Researcher: What are we working with?

Modeller: The target is a DUF1871 domain-containing protein from Bacteroidota, possibly one domain of it.
Target: MKNIIKGINQILAEWDPLDLGGDISSDEYQSYVPQIMKHIKNEKSLTYCLEQIFINNLETGYDRNNDEHKKKLAAVVEKIIKLQT
The binder is an antibody Fv, a heavy and a light chain, numbered sequentially along each chain.
Starting design: VH: QVQLQQSGPGLVKPSQTLSLTCGISGDSVSNKLVIWNWLRQSPSRGLEWLGRTYYLGTWYNDYAVSMKSRITINPDTSRNQFSLQLNSVTPEDTAVYYCARRPRRGRPGVPAGFDVWGRGTLVTVSS VL: QSVLTQPPSASGTPGQRVTISCSGSSSFNEFIFVNWYQQVPGKPPKLLIYYNDERPSGVSDRFSGSKSGTSASLAISGLQSEDEADYYCEAYDASLGARVFGGGTKLTVL

Co-folded model of the target and the binder:
Amino acid sequence: MKNIIKGINQILAEWDPLDLGGDISSDEYQSYVPQIMKHIKNEKSLTYCLEQIFINNLETGYDRNNDEHKKKLAAVVEKIIKLQT
Amino acid sequence: QVQLQQSGPGLVKPSQTLSLTCGISGDSVSNKLVIWNWLRQSPSRGLEWLGRTYYLGTWYNDYAVSMKSRITINPDTSRNQFSLQLNSVTPEDTAVYYCARRPRRGRPGVPAGFDVWGRGTLVTVSS
Amino acid sequence: QSVLTQPPSASGTPGQRVTISCSGSSSFNEFIFVNWYQQVPGKPPKLLIYYNDERPSGVSDRFSGSKSGTSASLAISGLQSEDEADYYCEAYDASLGARVFGGGTKLTVL
């Protein structure tokens, strides 16, 4: 439980969708971890969760019809799912 | 400590362009953690979001669907401000116009939502 | 006709608790956060509640927010005369791709 939570936060910080830089990004995505934890067992659900965070909270201009956006997000989803093995 | 100072004319004739400016002190228009917004408020329509500009390695703009054909929002990094231009105005565009700051970070304890507003500019569209 | 529906008015006496509701055209889901604003006549809106139930620094703990299935609520306990104002909810609307506001609730304090 604690290891998965810490791992998700680290993945979000490394991903750094706002391009804040290493030390700064470590704290800037923490609020999303509880919501992400609810969806870690289902890849489709987790993908949707991360898309909603991008659209509603971070407002990055994420476009579900943009293949480059989807590819980057899918890589993050894969990392989070792998934490469970 | 972040403050927004609005300027621009309060009277605009129909078919002309409404033009407003929002100056920023205590923050930067190019701050990646923040989205800069224009809104308006009228008795008939209440509060309406008009559009936004933000920096994420390059500049982005998003506009309300109802406004897309007439609206432009421009950042100006050298003056640390952002502007609103609304073309082809009608009396229906009479409103108090606001600029507002909206943080977009997921850090605990940091507000989300429109946390700093300009004082508002009443713009009347009349002959 | 606002995308978010609020009662047009509410009232109470000093010391009472009042609630103001906010509902969308469809149920709020876990990804839709509701914010609340207070607006005193002649002034811009002021952020009162964000992320459904969080208070910015400087906002009294007499104000609280909640969200459940179909709606969100703002509660004001220990009502005071300075609470007389307009209150707006705000949320993201996916169909519009935009932030939308409720029509506002005018709170009258006796």

Researcher: Where does it sit on the target?

Modeller: On a surface of helices and loops. Heavy K32, R52, R102, R104 and R107 surround target acids D19, E28 and E59, while heavy L33 and L56 cover L20, L18 and T60. Light F31 lies against Q35, Y48, C49 and Q52, with light F33 on N57 and light Y92 on I55 and N56. All of this is computed: neither the structures nor the effects of the mutations have been tested at the bench.

Researcher: Take heavy R102K in CDR-H3 together with light I32P and F33S in CDR-L1. How does that design compare with the parent sequence?

Modeller: It underperforms the parent in silico, so the parent stays. In the parent, heavy R102 forms a salt bridge with E59, light F33 packs against N57, and light I32 only grazes N56. The new model isn't placed reliably enough to read its contacts, so they can't explain the drop or say which mutation matters.

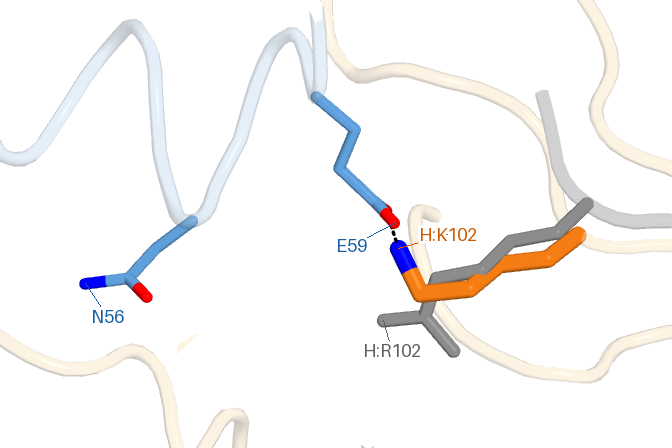
Heavy R102K near target N56 and E59, with the old side chain gray, the new one orange and the target blue. These views use one predicted model apiece and draw its polar contacts as dashes; some don't hold up in repeat predictions, and the text doesn't count them.

Researcher: What about heavy G106S, alone, in CDR-H3?

Modeller: It is predicted to stabilize the complex by a large margin, and S106 joins the parent sequence. G106 bonds through its backbone to Q30 and S31. S106 gives those up for a hydrogen bond to E28 and packing against it. Nearby, heavy K32 now packs on D19 and heavy R105 pairs backbone to backbone with N57, though light E30 loses a bond to Q35. A likely reason is that serine brings a small polar side chain where glycine has none.

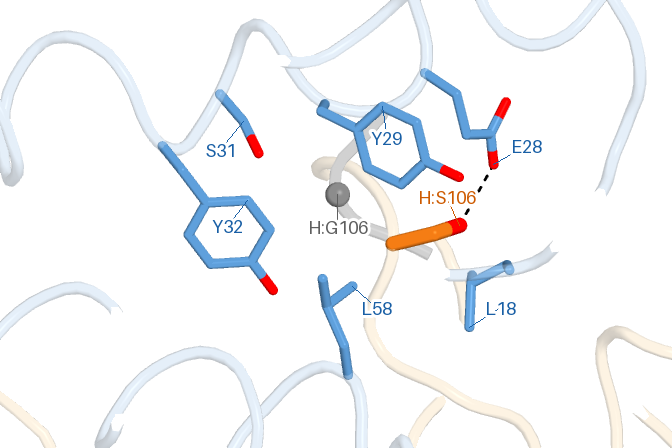
Heavy G106S beside target E28, S31 and Y32.

Researcher: Starting from that parent, what do heavy R102K and light A94L, in CDR-L3, do together?

Modeller: The pair far outperforms the parent in silico, and both mutations are carried forward. K102 keeps the packing and the salt bridge with E59 that R102 has. Light A94 has no steady contact, whereas L94 packs on I55. Heavy R107 also gains a salt bridge with D27. Lysine probably works at 102 because it keeps the positive charge facing E59, but the gain can't be assigned to either mutation.

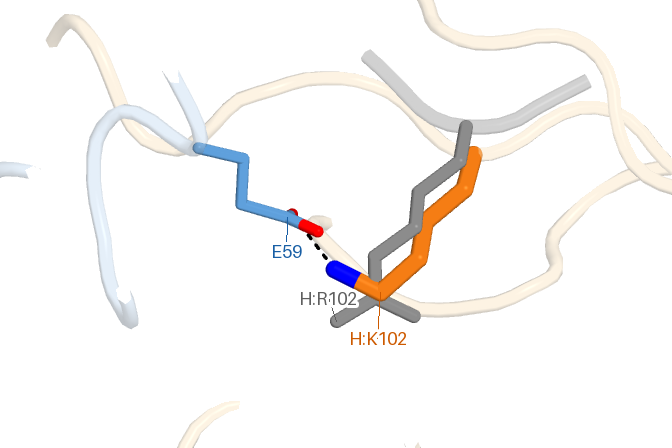
Heavy R102K facing target E59.

Researcher: Now heavy R104H in CDR-H3, light I32Q in CDR-L1 and light L94W in CDR-L3?

Modeller: Predicted affinity is lower, and the parent sequence is unchanged. H104 still packs on L18 and bonds to the backbone of L58 and E59, but loses R104's packing on L58. Light Q32 grazes N56 just as I32 does. Light W94 leaves I55 for Q52 and R64, and light R99 loses its salt bridge with E59. That lost charge pair may contribute, but three mutations are mixed here.

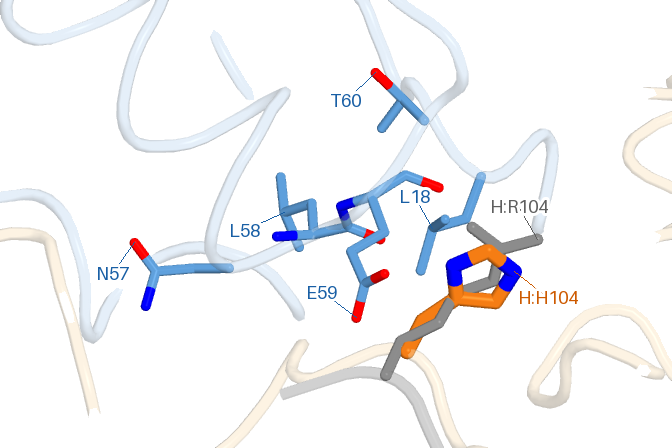
Heavy R104H near target L18, L58 and E59.

Researcher: Try heavy R52N in CDR-H2, heavy R107G in CDR-H3 and light R99D in CDR-L3.

Modeller: This design is predicted to destabilize the complex severely, so it is dropped. In the parent, R52 and light R99 each form a salt bridge with E59, and R107 does so with D27 and E28. In the new model N52 only brushes K41, while G107 and light D99 have no steady contact. The antibody also settles in a different pose. Removing three positive charges from an acidic patch is a plausible cause, though their shares can't be separated.

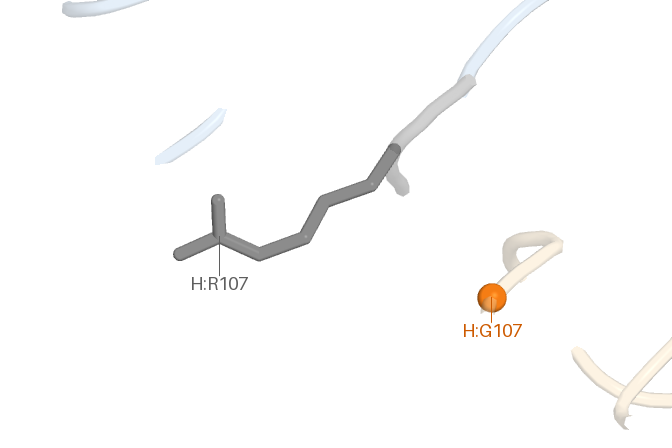
Heavy R107G, with the old binder laid onto the new pose and no target residue close enough to draw.

Researcher: And heavy V110I, by itself, further along CDR-H3?

Modeller: It makes essentially no difference in silico, and the parent stays. Neither V110 nor I110 has a steady contact with the target, which fits a neutral result: one nonpolar side chain replaces another away from the interface.

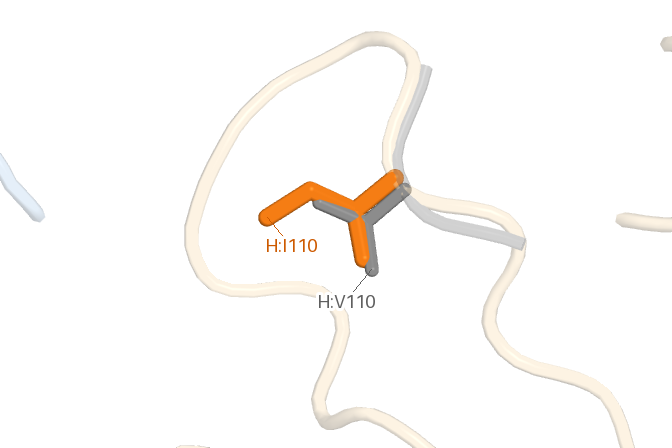
Heavy V110I, with no target residue close enough to draw.

Researcher: What happens with heavy L56K in CDR-H2, heavy S106G in CDR-H3 and light L94A in CDR-L3?

Modeller: The design falls far below the parent in silico and is not kept. K56 exchanges L56's packing on L18 and T60 for a hydrogen bond to the backbone of P17. G106 returns to backbone bonds with E28 and S31, and light A94 no longer reaches I55. Heavy K32 also loses its salt bridge with D19. Undoing the serine probably hurts, since G106S alone helps so much, but the other two may add to the loss.

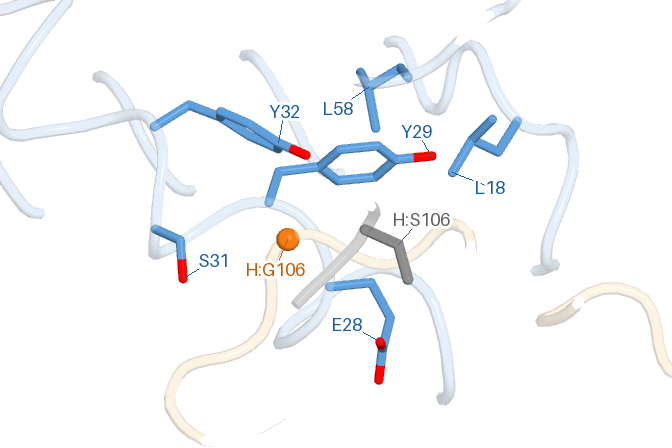
Heavy S106G near target E28, S31 and Y32.

Researcher: Heavy K102Y, alone?

Modeller: Predicted affinity is much lower, so K102 remains in the parent. K102 packs on E59 and forms a salt bridge with it; Y102 hardly makes contact. Heavy K32 and R104 also lose their packing on L20 and L58. The simplest inference is that tyrosine, being neutral, cannot replace a positive charge opposite E59.

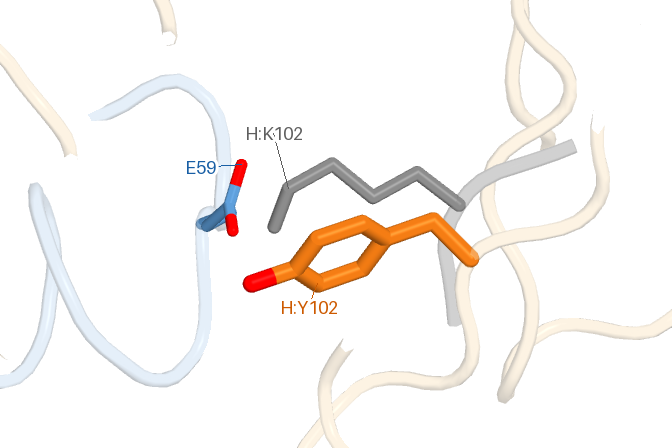
Heavy K102Y opposite target E59.

Researcher: Light G97D, also alone, in CDR-L3?

Modeller: It performs about as well as the parent, so the parent stays as it is. G97 has no steady contact, while D97 forms a salt bridge with R64, and light L94 adds packing on Q52. The charges are complementary, yet the prediction shows no clear benefit, so this contact seems to be worth little by itself.

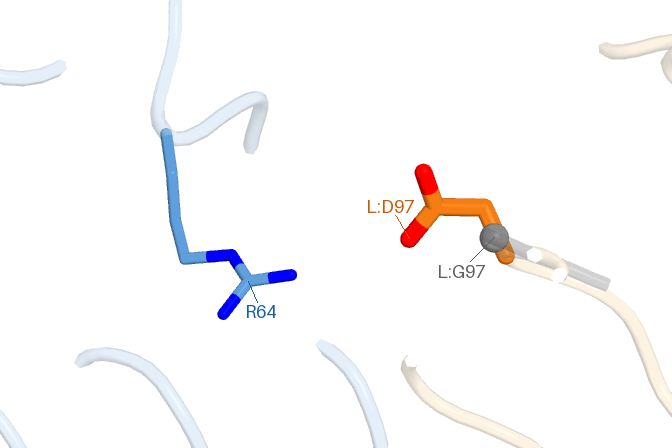
Light G97D reaching towards target R64.

Researcher: Consider heavy R104K and S106R, both in CDR-H3, with light R99Y.

Modeller: That combination is predicted to destabilize the complex strongly, and it is rejected. K104 keeps its packing on L58 and a bond to the backbone of E59, but loses L18 and the bond to the backbone of L58. R106 swaps S106's hydrogen bond with E28 for a salt bridge. Light Y99 bonds to E59 but gives up R99's salt bridge there and its bond to the backbone of N56. New contacts evidently don't offset the losses, and no single mutation can be blamed.

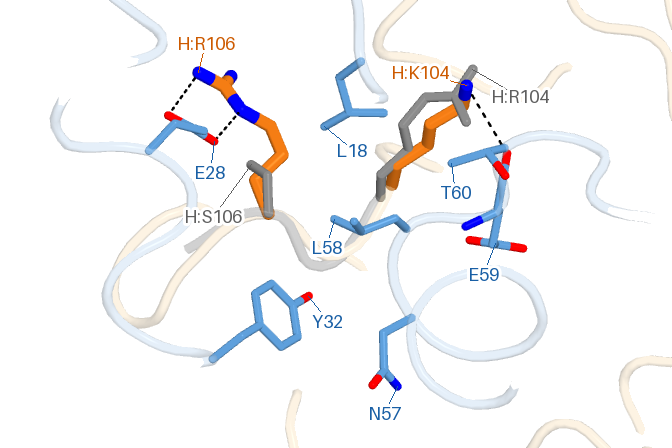
Heavy R104K and S106R near target L18, E28, L58 and E59.

Researcher: Next, heavy Y54G in CDR-H2, with heavy V110I and light G97D.

Modeller: This design outperforms the parent in silico, and all three mutations enter the parent sequence. Y54 packs on T60 and G54 touches nothing, but heavy Y60 now bonds to the backbone of E59 and packs on T60 and G61. I110 still makes no contact, and light D97 forms its salt bridge with R64. As V110I and G97D are each neutral alone, Y54G is the likelier source of the gain, perhaps because losing a bulky side chain makes room for Y60. It isn't tested alone, though.

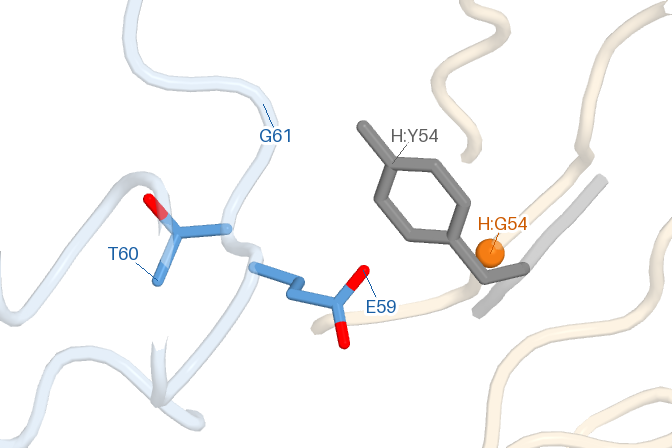
Heavy Y54G near target E59, T60 and G61.

Researcher: With that parent, what do heavy K102Y and light F33A, in CDR-L1, do?

Modeller: They leave the design far weaker by prediction, so neither is kept. Y102 still packs on E59 but has no salt bridge, and light A33 loses F33's packing on N57. The missing charge at 102 is a likely factor, as K102Y alone is also costly in the earlier parent. The effect of F33A remains unresolved.

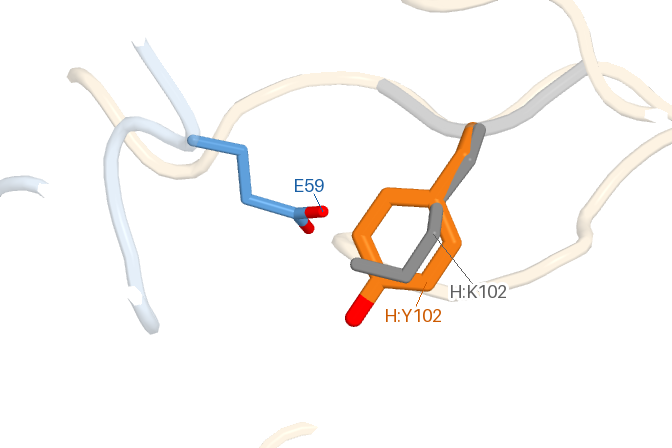
Heavy K102Y opposite target E59, in the newer parent.

Researcher: Heavy R104K and S106T, with light F31I in CDR-L1?

Modeller: The design far underperforms the parent, which stands. K104 packs on L18, L58 and E59 but loses the hydrogen bonds to the backbone of L58 and E59. T106 keeps S106's contacts with E28. Light F31 packs on Q35, H39, Y48, C49 and Q52 and bonds through its backbone to N56; I31 retains only C49 and Q52. Isoleucine's smaller, non-aromatic side chain may cover this surface poorly, but R104K could matter too.

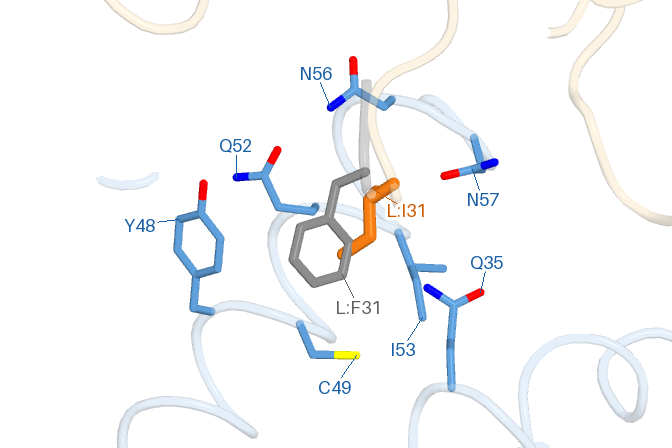
Light F31I near target Q35, Y48, C49 and Q52.

Researcher: How does the design with heavy L56K, S106N and P108Q fare?

Modeller: Much worse than the parent in silico, so the parent is retained. K56 still packs on L18 and bonds to the backbone of T60, but N106 has no steady contact and Q108 scarcely meets S31, on which P108 packs. Heavy R105 moves from Y32 and N57 to a salt bridge with E28. The loss of S106's polar contact with E28 may contribute, but the three effects can't be separated.

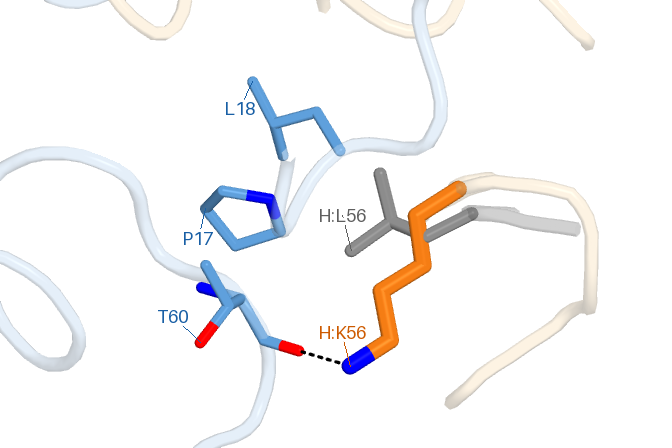
Heavy L56K near target P17, L18 and T60.

Researcher: Heavy P108T, alone?

Modeller: It is predicted to destabilize the complex, plainly though not drastically, and P108 stays. T108 loses the packing on S31. Heavy R105 gives up its contacts with Y32 and N57 and turns to E28 instead. Perhaps the more flexible threonine lets this loop shift.

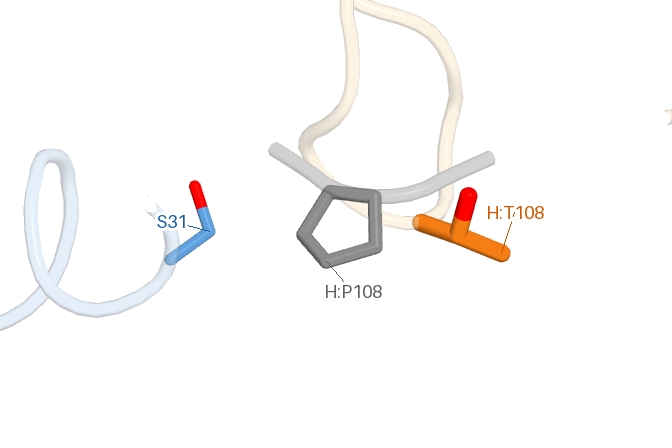
Heavy P108T near target S31.

Researcher: And light L94A, alone?

Modeller: Predicted affinity is practically unchanged, and the parent keeps L94. In this parent L94 bonds through its backbone to R64, while A94 only skims it. The salt bridges from light D97 to R64 and from light R99 to E59 disappear too. The contacts suggest a loss that the prediction doesn't show, and I can't explain why.

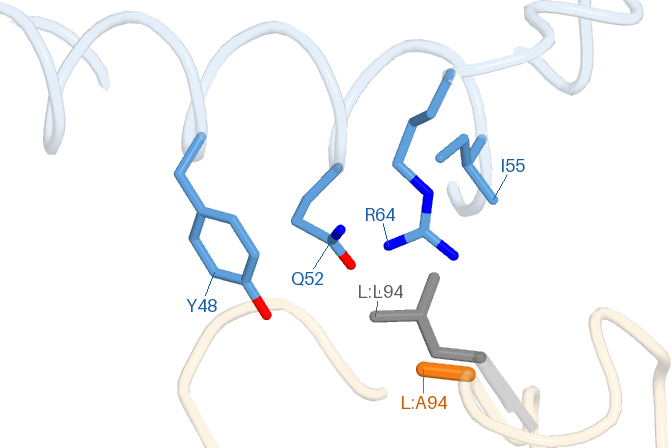
Light L94A near target Y48, Q52, I55 and R64.

Researcher: Heavy R105M and P108E in CDR-H3, with light Y92F in CDR-L3?

Modeller: This one underperforms by a wide margin and is discarded. R105 bonds through its backbone to Y32 and N57 and packs on N57; M105 makes only marginal contacts. E108 barely meets S31, and S106 loses its hydrogen bond to E28. Light F92 keeps Y92's packing on I55 and N56. A negative charge at 108, near acidic E28, may disturb the loop, but R105M could be equally responsible.

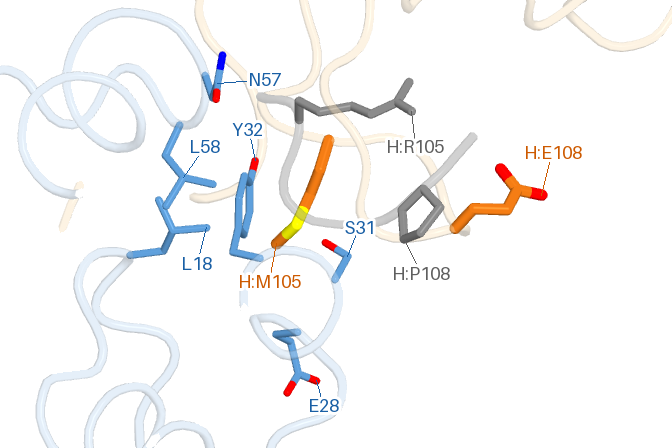
Heavy R105M and P108E near target E28, S31, Y32 and N57.

Researcher: Heavy I35H in CDR-H1, with light F31I?

Modeller: Predicted affinity drops sharply, and the parent sequence holds. There, I35 packs on E59 and light F31 covers Q35, H39, Y48, C49 and Q52. The new model gives no dependable placement, so its contacts explain nothing. Both designs carrying F31I do badly, but each includes other mutations.

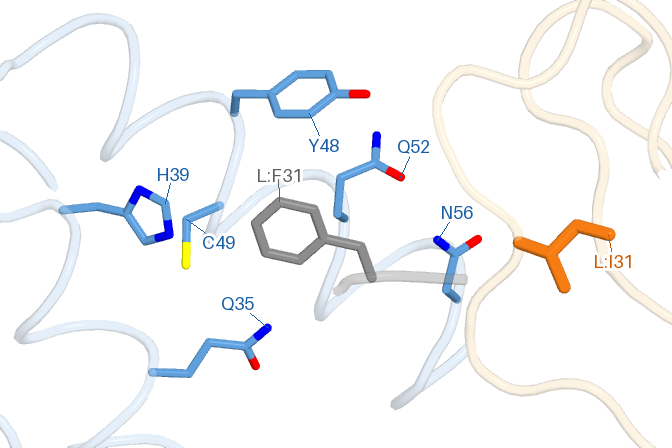
Light F31I laid onto the earlier pose, near target Q35, H39, Y48, C49 and Q52.

Researcher: Which design comes out on top?

Modeller: The one carrying heavy Y54G, R102K, G106S and V110I with light A94L and G97D. It far outperforms the starting design in silico.
Final design: VH: QVQLQQSGPGLVKPSQTLSLTCGISGDSVSNKLVIWNWLRQSPSRGLEWLGRTGYLGTWYNDYAVSMKSRITINPDTSRNQFSLQLNSVTPEDTAVYYCARKPRRSRPGIPAGFDVWGRGTLVTVSS VL: QSVLTQPPSASGTPGQRVTISCSGSSSFNEFIFVNWYQQVPGKPPKLLIYYNDERPSGVSDRFSGSKSGTSASLAISGLQSEDEADYYCEAYDLSLDARVFGGGTKLTVL

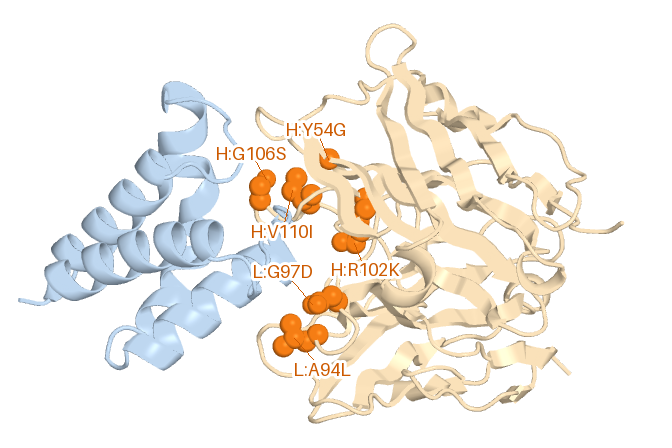
The whole final complex, with the target pale blue, the binder pale orange and the side chains that differ from the start as orange spheres.

Researcher: So what does this target want from a binder?

Modeller: The predictions favor positive charge facing its acids. The clearest case is heavy 102, where lysine serves E59 well and tyrosine fails twice. Heavy K32, R52 and R107 form similar pairs with D19, E59, D27 and E28, but no mutation there is tested alone. Heavy 106 favors serine over glycine beside E28; arginine, asparagine and threonine appear only in losing combinations. Heavy 108 favors proline.

Heavy R104, heavy L56 and light F31 look worth keeping: a hydrogen-bonding side chain, a nonpolar one and a large aromatic one. Their replacements all sit in poor designs, but always in company. Heavy 54 seems to tolerate glycine, perhaps even benefit from it.

Light 94 and 97 leave more freedom, since L94A and G97D are each neutral alone. Avoid removing charge opposite E59 or disturbing the H3 loop around 106 to 108, and don't count on an added salt bridge to improve predicted affinity.